User: What is the target, and where does the binder sit on it?

Target sequence: MQHLVSIIMPCYNSENYIEEAIKSVIGQTYENWELIIIDDCSNDNSISIVKKYCMQDKRILFYQNEKNIGTAKTRNKGVEFAKGQYIAFLDSDDIWYKEKLNKQVFF

Starting binder: QSSASSYLFPLKPANPEDFSPYPSEEEVARDLKKRLKEDDEGKKMSEEKIEEVIDIGVAIYRQYRKQNNPEGSGSFLVSREFLQGLIRLFR

The two are predicted to dock like this:
């Protein structure tokens, strides 16, 4: 059985970037991951985009902060939800190449 | 952005046979701070950024304890790779 990788993605007003970031996780050749997206009170289309992907893939989990607390604190809260044997971080404005997780996991 | 090199932070023991007492969160924070101030990239960080690095490092440690024996003992290693992984989050 493959080890689980918990991927933490803080999200704040990322409507122009977050879809490609999520797609880069879905496209990973390593399949045993969970994507934990924590929204920091976005007021753009970020939330609707994330909810669409959560409906399509059960590995994608969505949480929301009660108030805007900033990217660093949002990232920290995401760690609390991680159930994997590895934690990775992916900002909502970044993308990973397809083989990234597969090359980094040693099992 | 340029963060293709993000690190995988292991939440499993480096040595499963090591049952030494867990360090306190304060001990981990102190060790991280000391090592950041000795590191070439850490020396360039503002105090605010240093505290953010420490906070996430301690959060990962706290999660490690929860998963591996929260009430007892186990190994935890703040390796050079762990520290460099934390620093990269703030570049």
């Amino acid at each position: 059985m493959q080890h689980l990788v918990s991927i933490i993605m803080p999200c704040y007003n990322s409507e122009n970037y977050i879809e490609e970031a999520i797609k880069s996780v879905i496209g990973q050749t390593y399949e045993n991951w969970e994507l934990i997206i924590i929204d920091d009170c976005s007021n753009d289309n970020s939330i609707s985009i994330v909810k669409k992907y959560c409906m399509q893939d059960k590995r994608i989990l969505f949480y929301q902060n009660e108030k805007n607390i900033g990217t660093a604190k949002t990232r920290n809260k995401g760690v609390e939800f991680a159930k994997g044997q590895y934690i990775a971080f992916l900002d909502s404005d970044d993308i990973w190449y397809k083989e990234k997780l597969n090359k980094q996991v040693f099992f | 952005q340029s963060s293709a090199s993000s690190y995988l932070f292991p939440l499993k023991p480096a040595n499963p046979e090591d049952f030494s007492p867990y360090p306190s969160e304060e001990e981990v924070a102190r060790d991280l701070k000391k090592r950041l101030k000795e590191d070439d990239e850490g020396k360039k960080m503002s105090e605010e950024k240093i505290e953010e690095v420490i906070d996430i490092g301690v959060a990962i440690y706290r999660q490690y304890r929860k998963q591996n024996n929260p009430e007892g003992s186990g190994s935890f290693l703040v390796s050079r790779e762990f520290l460099q992984g934390l620093i990269r989050l703030f570049r």

Reply: The target comes from a bacterial glycosyltransferase family 2 protein. The site centres on its Y86–F89 strand and the neighbouring helices. A loop of the 91-residue minibinder runs along that strand, with binder F9 and L11 pairing backbone to backbone with target I87 and Q85, while the binder's second helix lies across target R75, V79 and F89. All structures and binding effects here are computed, and none is measured.

User: Should the L8Y, A59M, Q67S mutant bind worse than the starting design?

Reply: Yes, it is predicted to bind far worse. Binder L8 nestles among target Y86, A88, Q104 and V105, binder A59 touches target V79, and binder Q67 hydrogen-bonds to target G84's backbone. Tyrosine may fit leucine's spot poorly, but the mutant cannot be placed reliably, so the cause is uncertain.

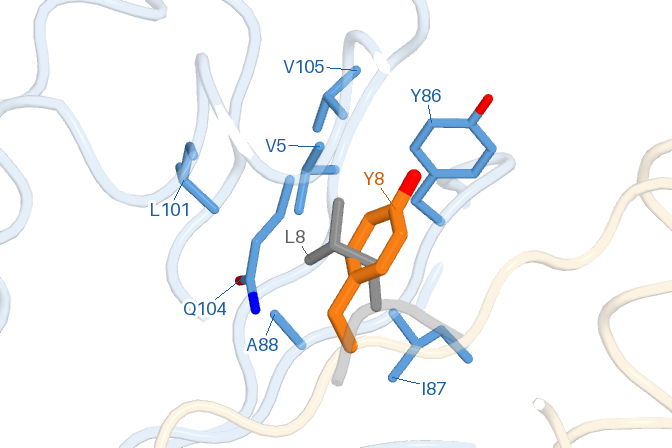
Binder L8Y is shown near target Y86, A88 and V105, with the old side chain gray, the new one orange and target residues blue. Dashes in these pictures mark polar contacts in a single prediction; the text goes by what most predictions agree on, which may be fewer bonds.

User: Is the L11M, I56L, Q63K mutant a stronger or weaker binder?

Reply: Stronger, by prediction, so it becomes the best design so far and the base for further edits. Binder K63 keeps glutamine's contacts and adds a hydrogen bond to target E80's backbone, plausibly because lysine suits exposed carbonyls at a helix end. Binder M11 preserves the backbone pairing, and L56 holds target R75 and F89 but leaves N76. Binder K12 and A59 lose target Y86 and V79, respectively. No single edit can take the credit.

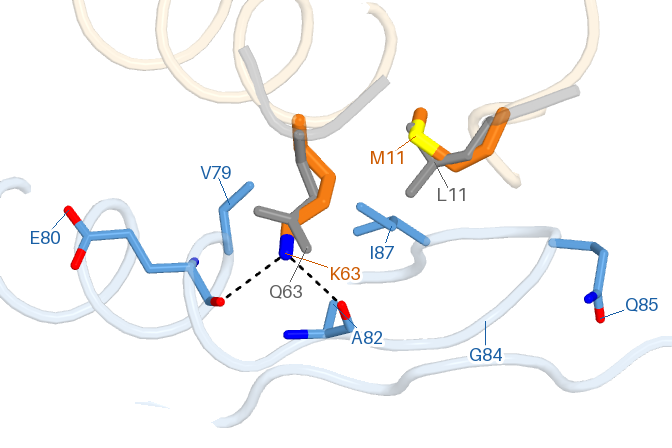
Binder Q63K and L11M are shown with target E80, A82, Q85 and I87.

User: Which way does affinity move with Q1Y, A4L and F9I?

Reply: Sharply downward, in the prediction. Binder Q1 and A4 have no lasting contacts, whereas F9 rests against target I87 and F89. The mutant has no dependable placement, perhaps because a shorter, branched side chain cannot replace the aromatic ring.

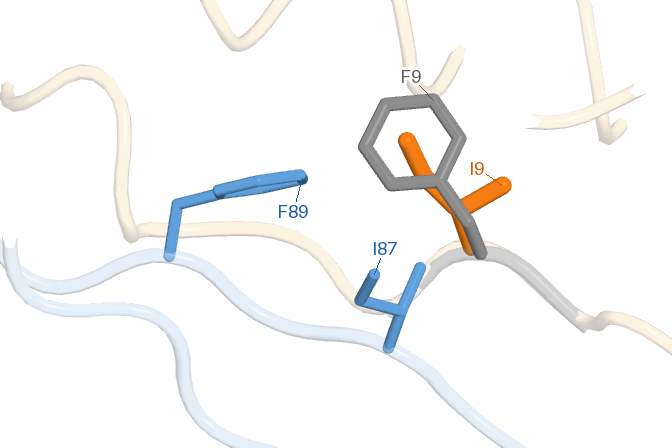
Binder F9I is shown beside target I87 and F89.

User: Would S6P, L8R and L56A be worth keeping?

Reply: No, predicted binding falls steeply, and the bound arrangement is uncertain. Proline could disturb binder S6's hydrogen bonds to target K100 and Q104. Arginine brings charge into a largely nonpolar pocket, and alanine probably falls short of target R75 and F89.

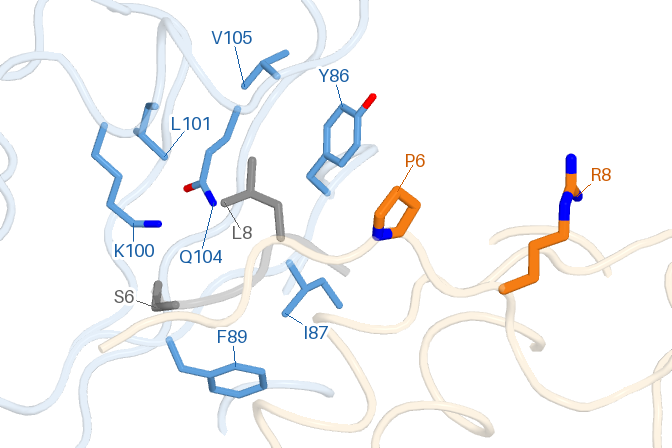
Binder L8R and S6P, laid onto the earlier design's pose, are shown with target Y86, K100 and Q104.

User: Should S6Y, L8I and E52W bind worse than the best design so far?

Reply: Yes, much worse, as modelled. Binder I8 loses leucine's contacts with target L101 and V105, suggesting that shape matters as well as hydrophobicity. Binder Y6 no longer bonds to target K100, while W52 touches target A72 just as glutamate does.

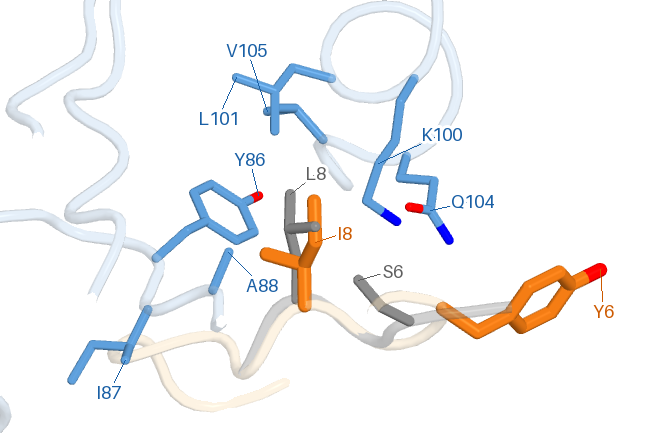
Binder L8I and S6Y are shown with target K100, L101, Q104 and V105.

User: Is the S6L, L8F, F90Q mutant stronger or weaker?

Reply: Far weaker, by prediction, with no trustworthy complex to inspect. Leucine lacks the hydroxyl that binder S6 offers target K100, and a rigid ring may sit badly in place of binder L8. Binder F90 only grazes target R75, though replacing it could affect the binder's own fold.

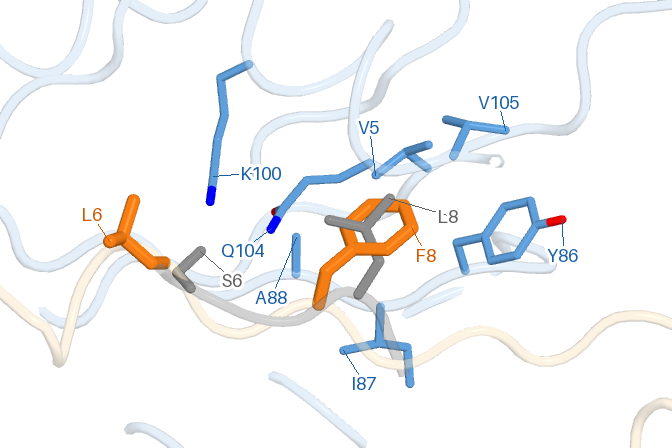
Binder L8F and S6L are shown with target Y86, K100 and Q104.

User: Where does affinity go with S3T, F9I and E52R?

Reply: Predicted affinity drops a long way. Binder S3 has no stable contact and E52 touches target A72, but the mutant's contacts cannot be resolved. The recurrence of F9I points toward the lost ring without isolating it.

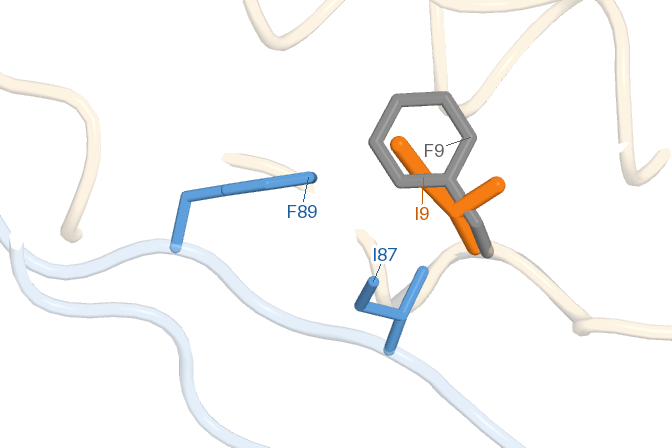
Binder F9I is drawn with target I87 and F89.

User: Are L56I, I60V and F90Y worth adopting?

Reply: No, binding is expected to decline greatly. Binder I56 regains target N76, binder V60 still meets target F89, and binder Y90 still skims target R75. These contacts do not explain the loss.

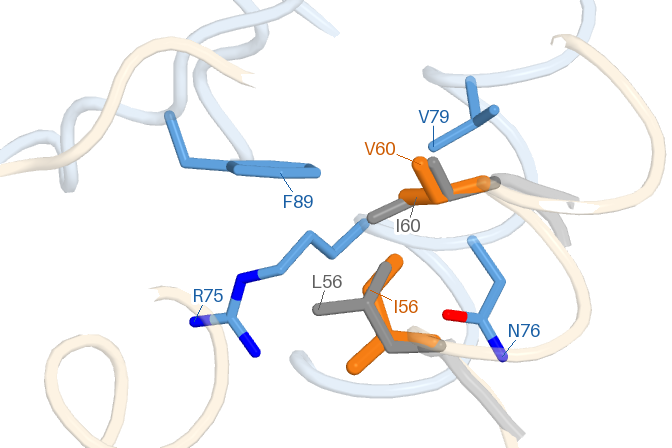
Binder L56I and I60V are shown with target R75, N76, V79 and F89.

User: Should we expect worse binding from S6E, K12R and L56I?

Reply: Yes, it is predicted to be worse. Binder E6 keeps its backbone bonds but loses serine's side-chain bond to target K100. Binder R12 touches target H3 as lysine now does, binder I56 adds target N76, and binder L89 gains a backbone hydrogen bond to target R75. This mixture gives no clear cause.

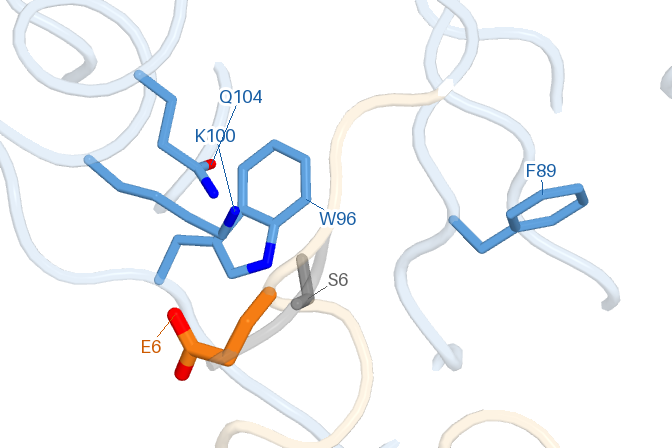
Binder S6E is shown with target K100 and Q104.

User: Do K12M, Y61F and K66E make a stronger or weaker binder?

Reply: Stronger, as computed, and this mutant is carried forward as the best design so far. Where binder K12 touches only target H3, M12 also lies against target Q85 and Y86. A flexible, uncharged side chain plausibly suits that partly aromatic surface. Binder positions 61 and 66 make no steady contact before or after, but could contribute indirectly.

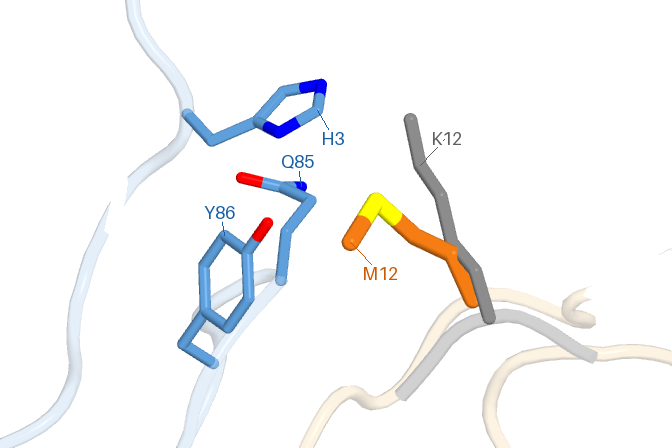
Binder K12M is shown with target H3, Q85 and Y86.

User: Which direction does affinity take with A4G, S6D and Q67M?

Reply: It stays about level in the prediction, so the edits are not kept. Binder D6 holds target Q104 but loses K100, and binder M67 trades the bond to target G84 for packing against K83. Binder L8 slips off target L101, and binder position 4 stays unengaged. These losses seem tolerable or offset.

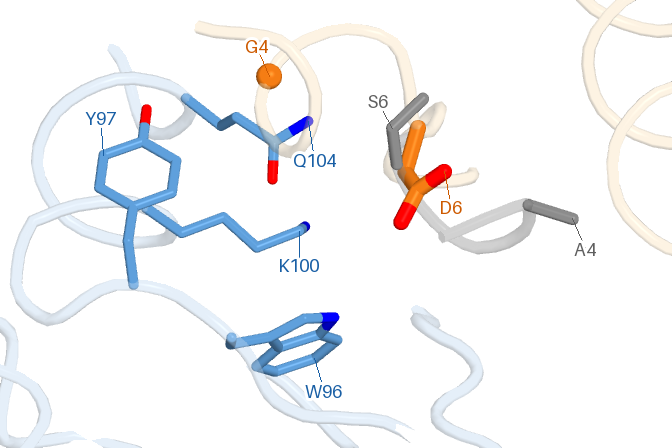
Binder S6D and A4G are shown with target W96, K100 and Q104.

User: Would S5M, Y7F and L8Y be worth keeping?

Reply: No, modelled binding declines sharply. Binder Y8 retains leucine's partners and even hydrogen-bonds to target L101's backbone, while binder positions 5 and 7 remain peripheral. However, binder S6 loses its bond to target K100, and binder F9 stops packing against target I87. The larger ring may fit only by displacing its neighbours.

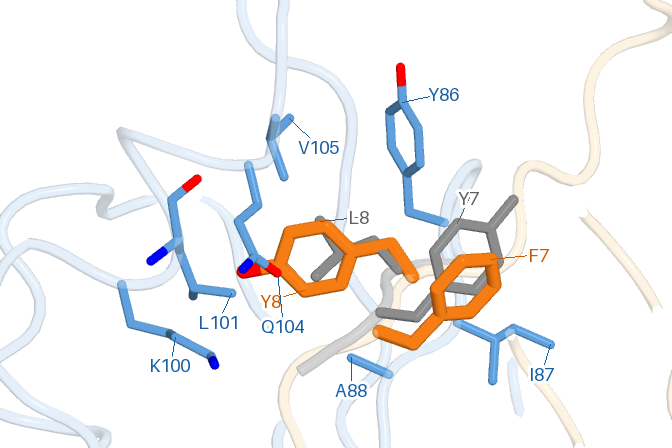
Binder L8Y and Y7F are shown with target Y86, I87, L101 and Q104.

User: Should the S2M, P10E, M12L mutant bind worse?

Reply: Yes, far worse, by prediction. Binder L12 keeps target Q85 but loses H3 and Y86, perhaps lacking methionine's reach. Binder E10 still meets target Y86, but without proline's rigidity. Binder position 2 shifts its faint contact from target D94 to I95, and binder L8 loses target L101.

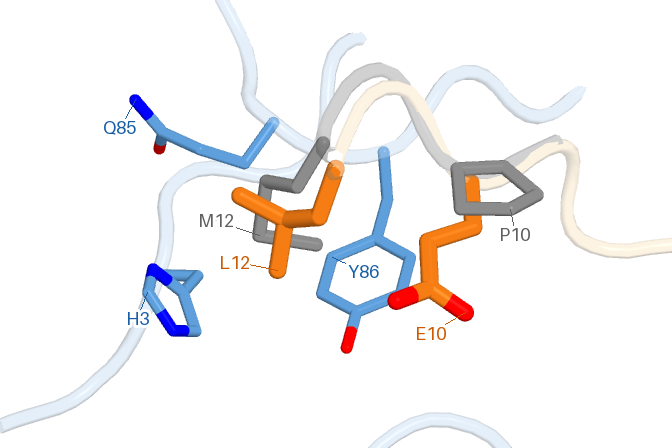
Binder M12L and P10E are shown with target H3, Q85 and Y86.

User: Is the S5N, F9D, D55E mutant stronger or weaker?

Reply: It is expected to be much weaker, and it has no convincing placement. Binder S5 and D55 only brush the target, so the likeliest cause is F9D, which offers a small charged group to the nonpolar target I87 and F89.

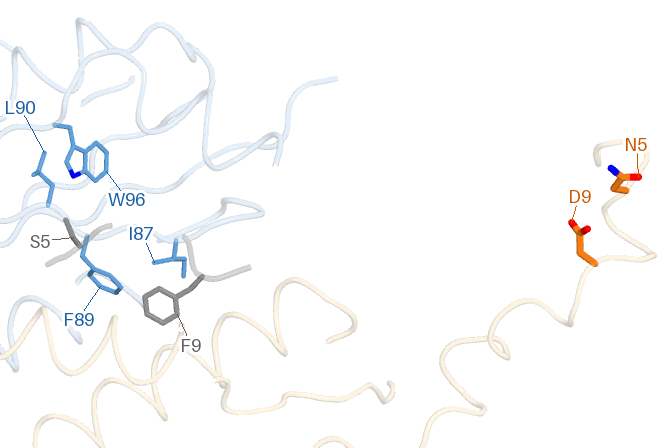
Binder F9D and S5N, laid onto the earlier design's pose, are shown with target I87, F89 and W96.

User: How does affinity move with S3R, S6W and D55L?

Reply: Downward, as computed. Binder position 3 goes from grazing target D94 to forming salt bridges with D91 and D93, though such bridges often yield little when exposed to water. Binder W6 loses target K100, and binder L8 loses target L101. Binder L55 still skims target N76, which binder A59 now contacts. None of this clearly accounts for the decline.

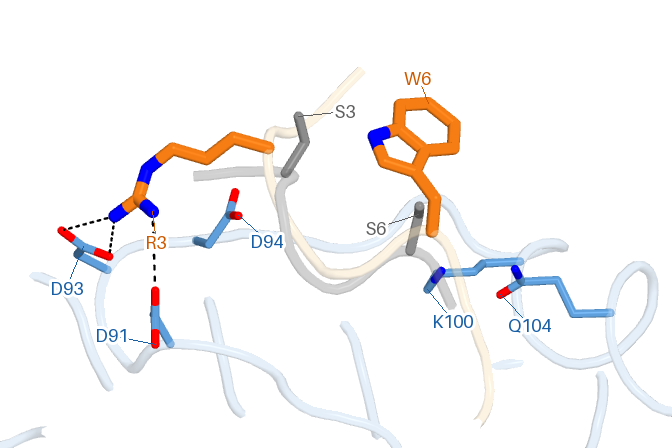
Binder S6W and S3R are shown with target D91, D93, K100 and Q104.

User: Are S2R, S5T and Q67E worth adopting?

Reply: No, predicted binding is far poorer. Binder E67 loses the bond to target G84's backbone, and binder T5 and L8 lose target K100 and L101, respectively. Binder R2, like serine, only brushes target D94. Since the Q67M mutant gives up the same bond without evident cost, the new negative charge is a likelier culprit than the missing bond.

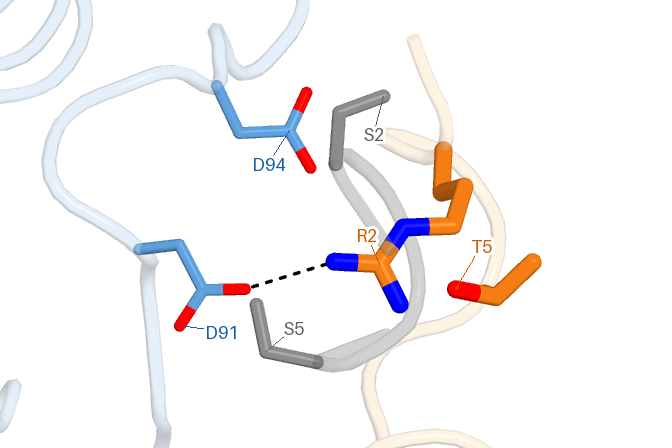
Binder S5T and S2R are shown with target D91 and D94, with the old binder laid onto the new pose.

User: Which design is best overall?

Reply: The one carrying L11M, K12M, I56L, Y61F, Q63K and K66E. It is predicted to bind far better than the start, with a confidently modelled interface.

Final binder: QSSASSYLFPMMPANPEDFSPYPSEEEVARDLKKRLKEDDEGKKMSEEKIEEVIDLGVAIFRKYREQNNPEGSGSFLVSREFLQGLIRLFR

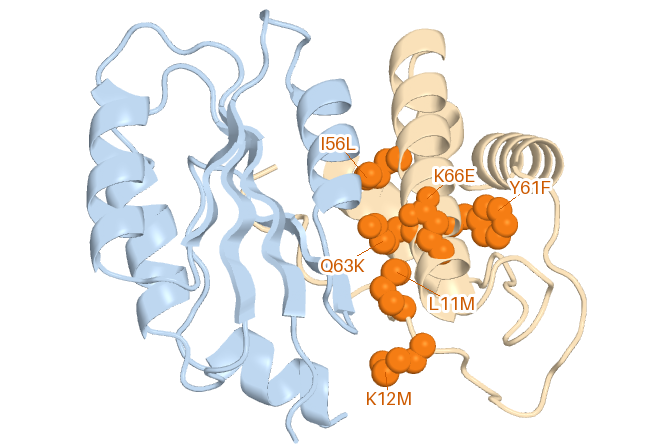
The whole complex is shown with the target pale blue, the binder pale orange and the side chains that differ from the start as orange spheres.

User: What does this target want from a binder?

Reply: The predictions favor a loop paired with the backbone of target Q85 and I87. On the binder, that means leucine at 8 for the pocket between target Y86 and V105, phenylalanine at 9 for target I87 and F89, proline at 10, and flexible nonpolar methionines at 11 and 12. They also favor hydrophobic binder L56, I60 and L89 around target F89, with hydrogen-bond donors at binder 63 and 67 facing the target backbone, although methionine seems tolerated at 67.

They disfavor rings, beta-branching or charge at binder position 8, losing the ring at 9, bulky residues or proline in place of serine at 6, and possibly an acid at 67. Every mutant combines several edits, so each of these preferences remains an inference.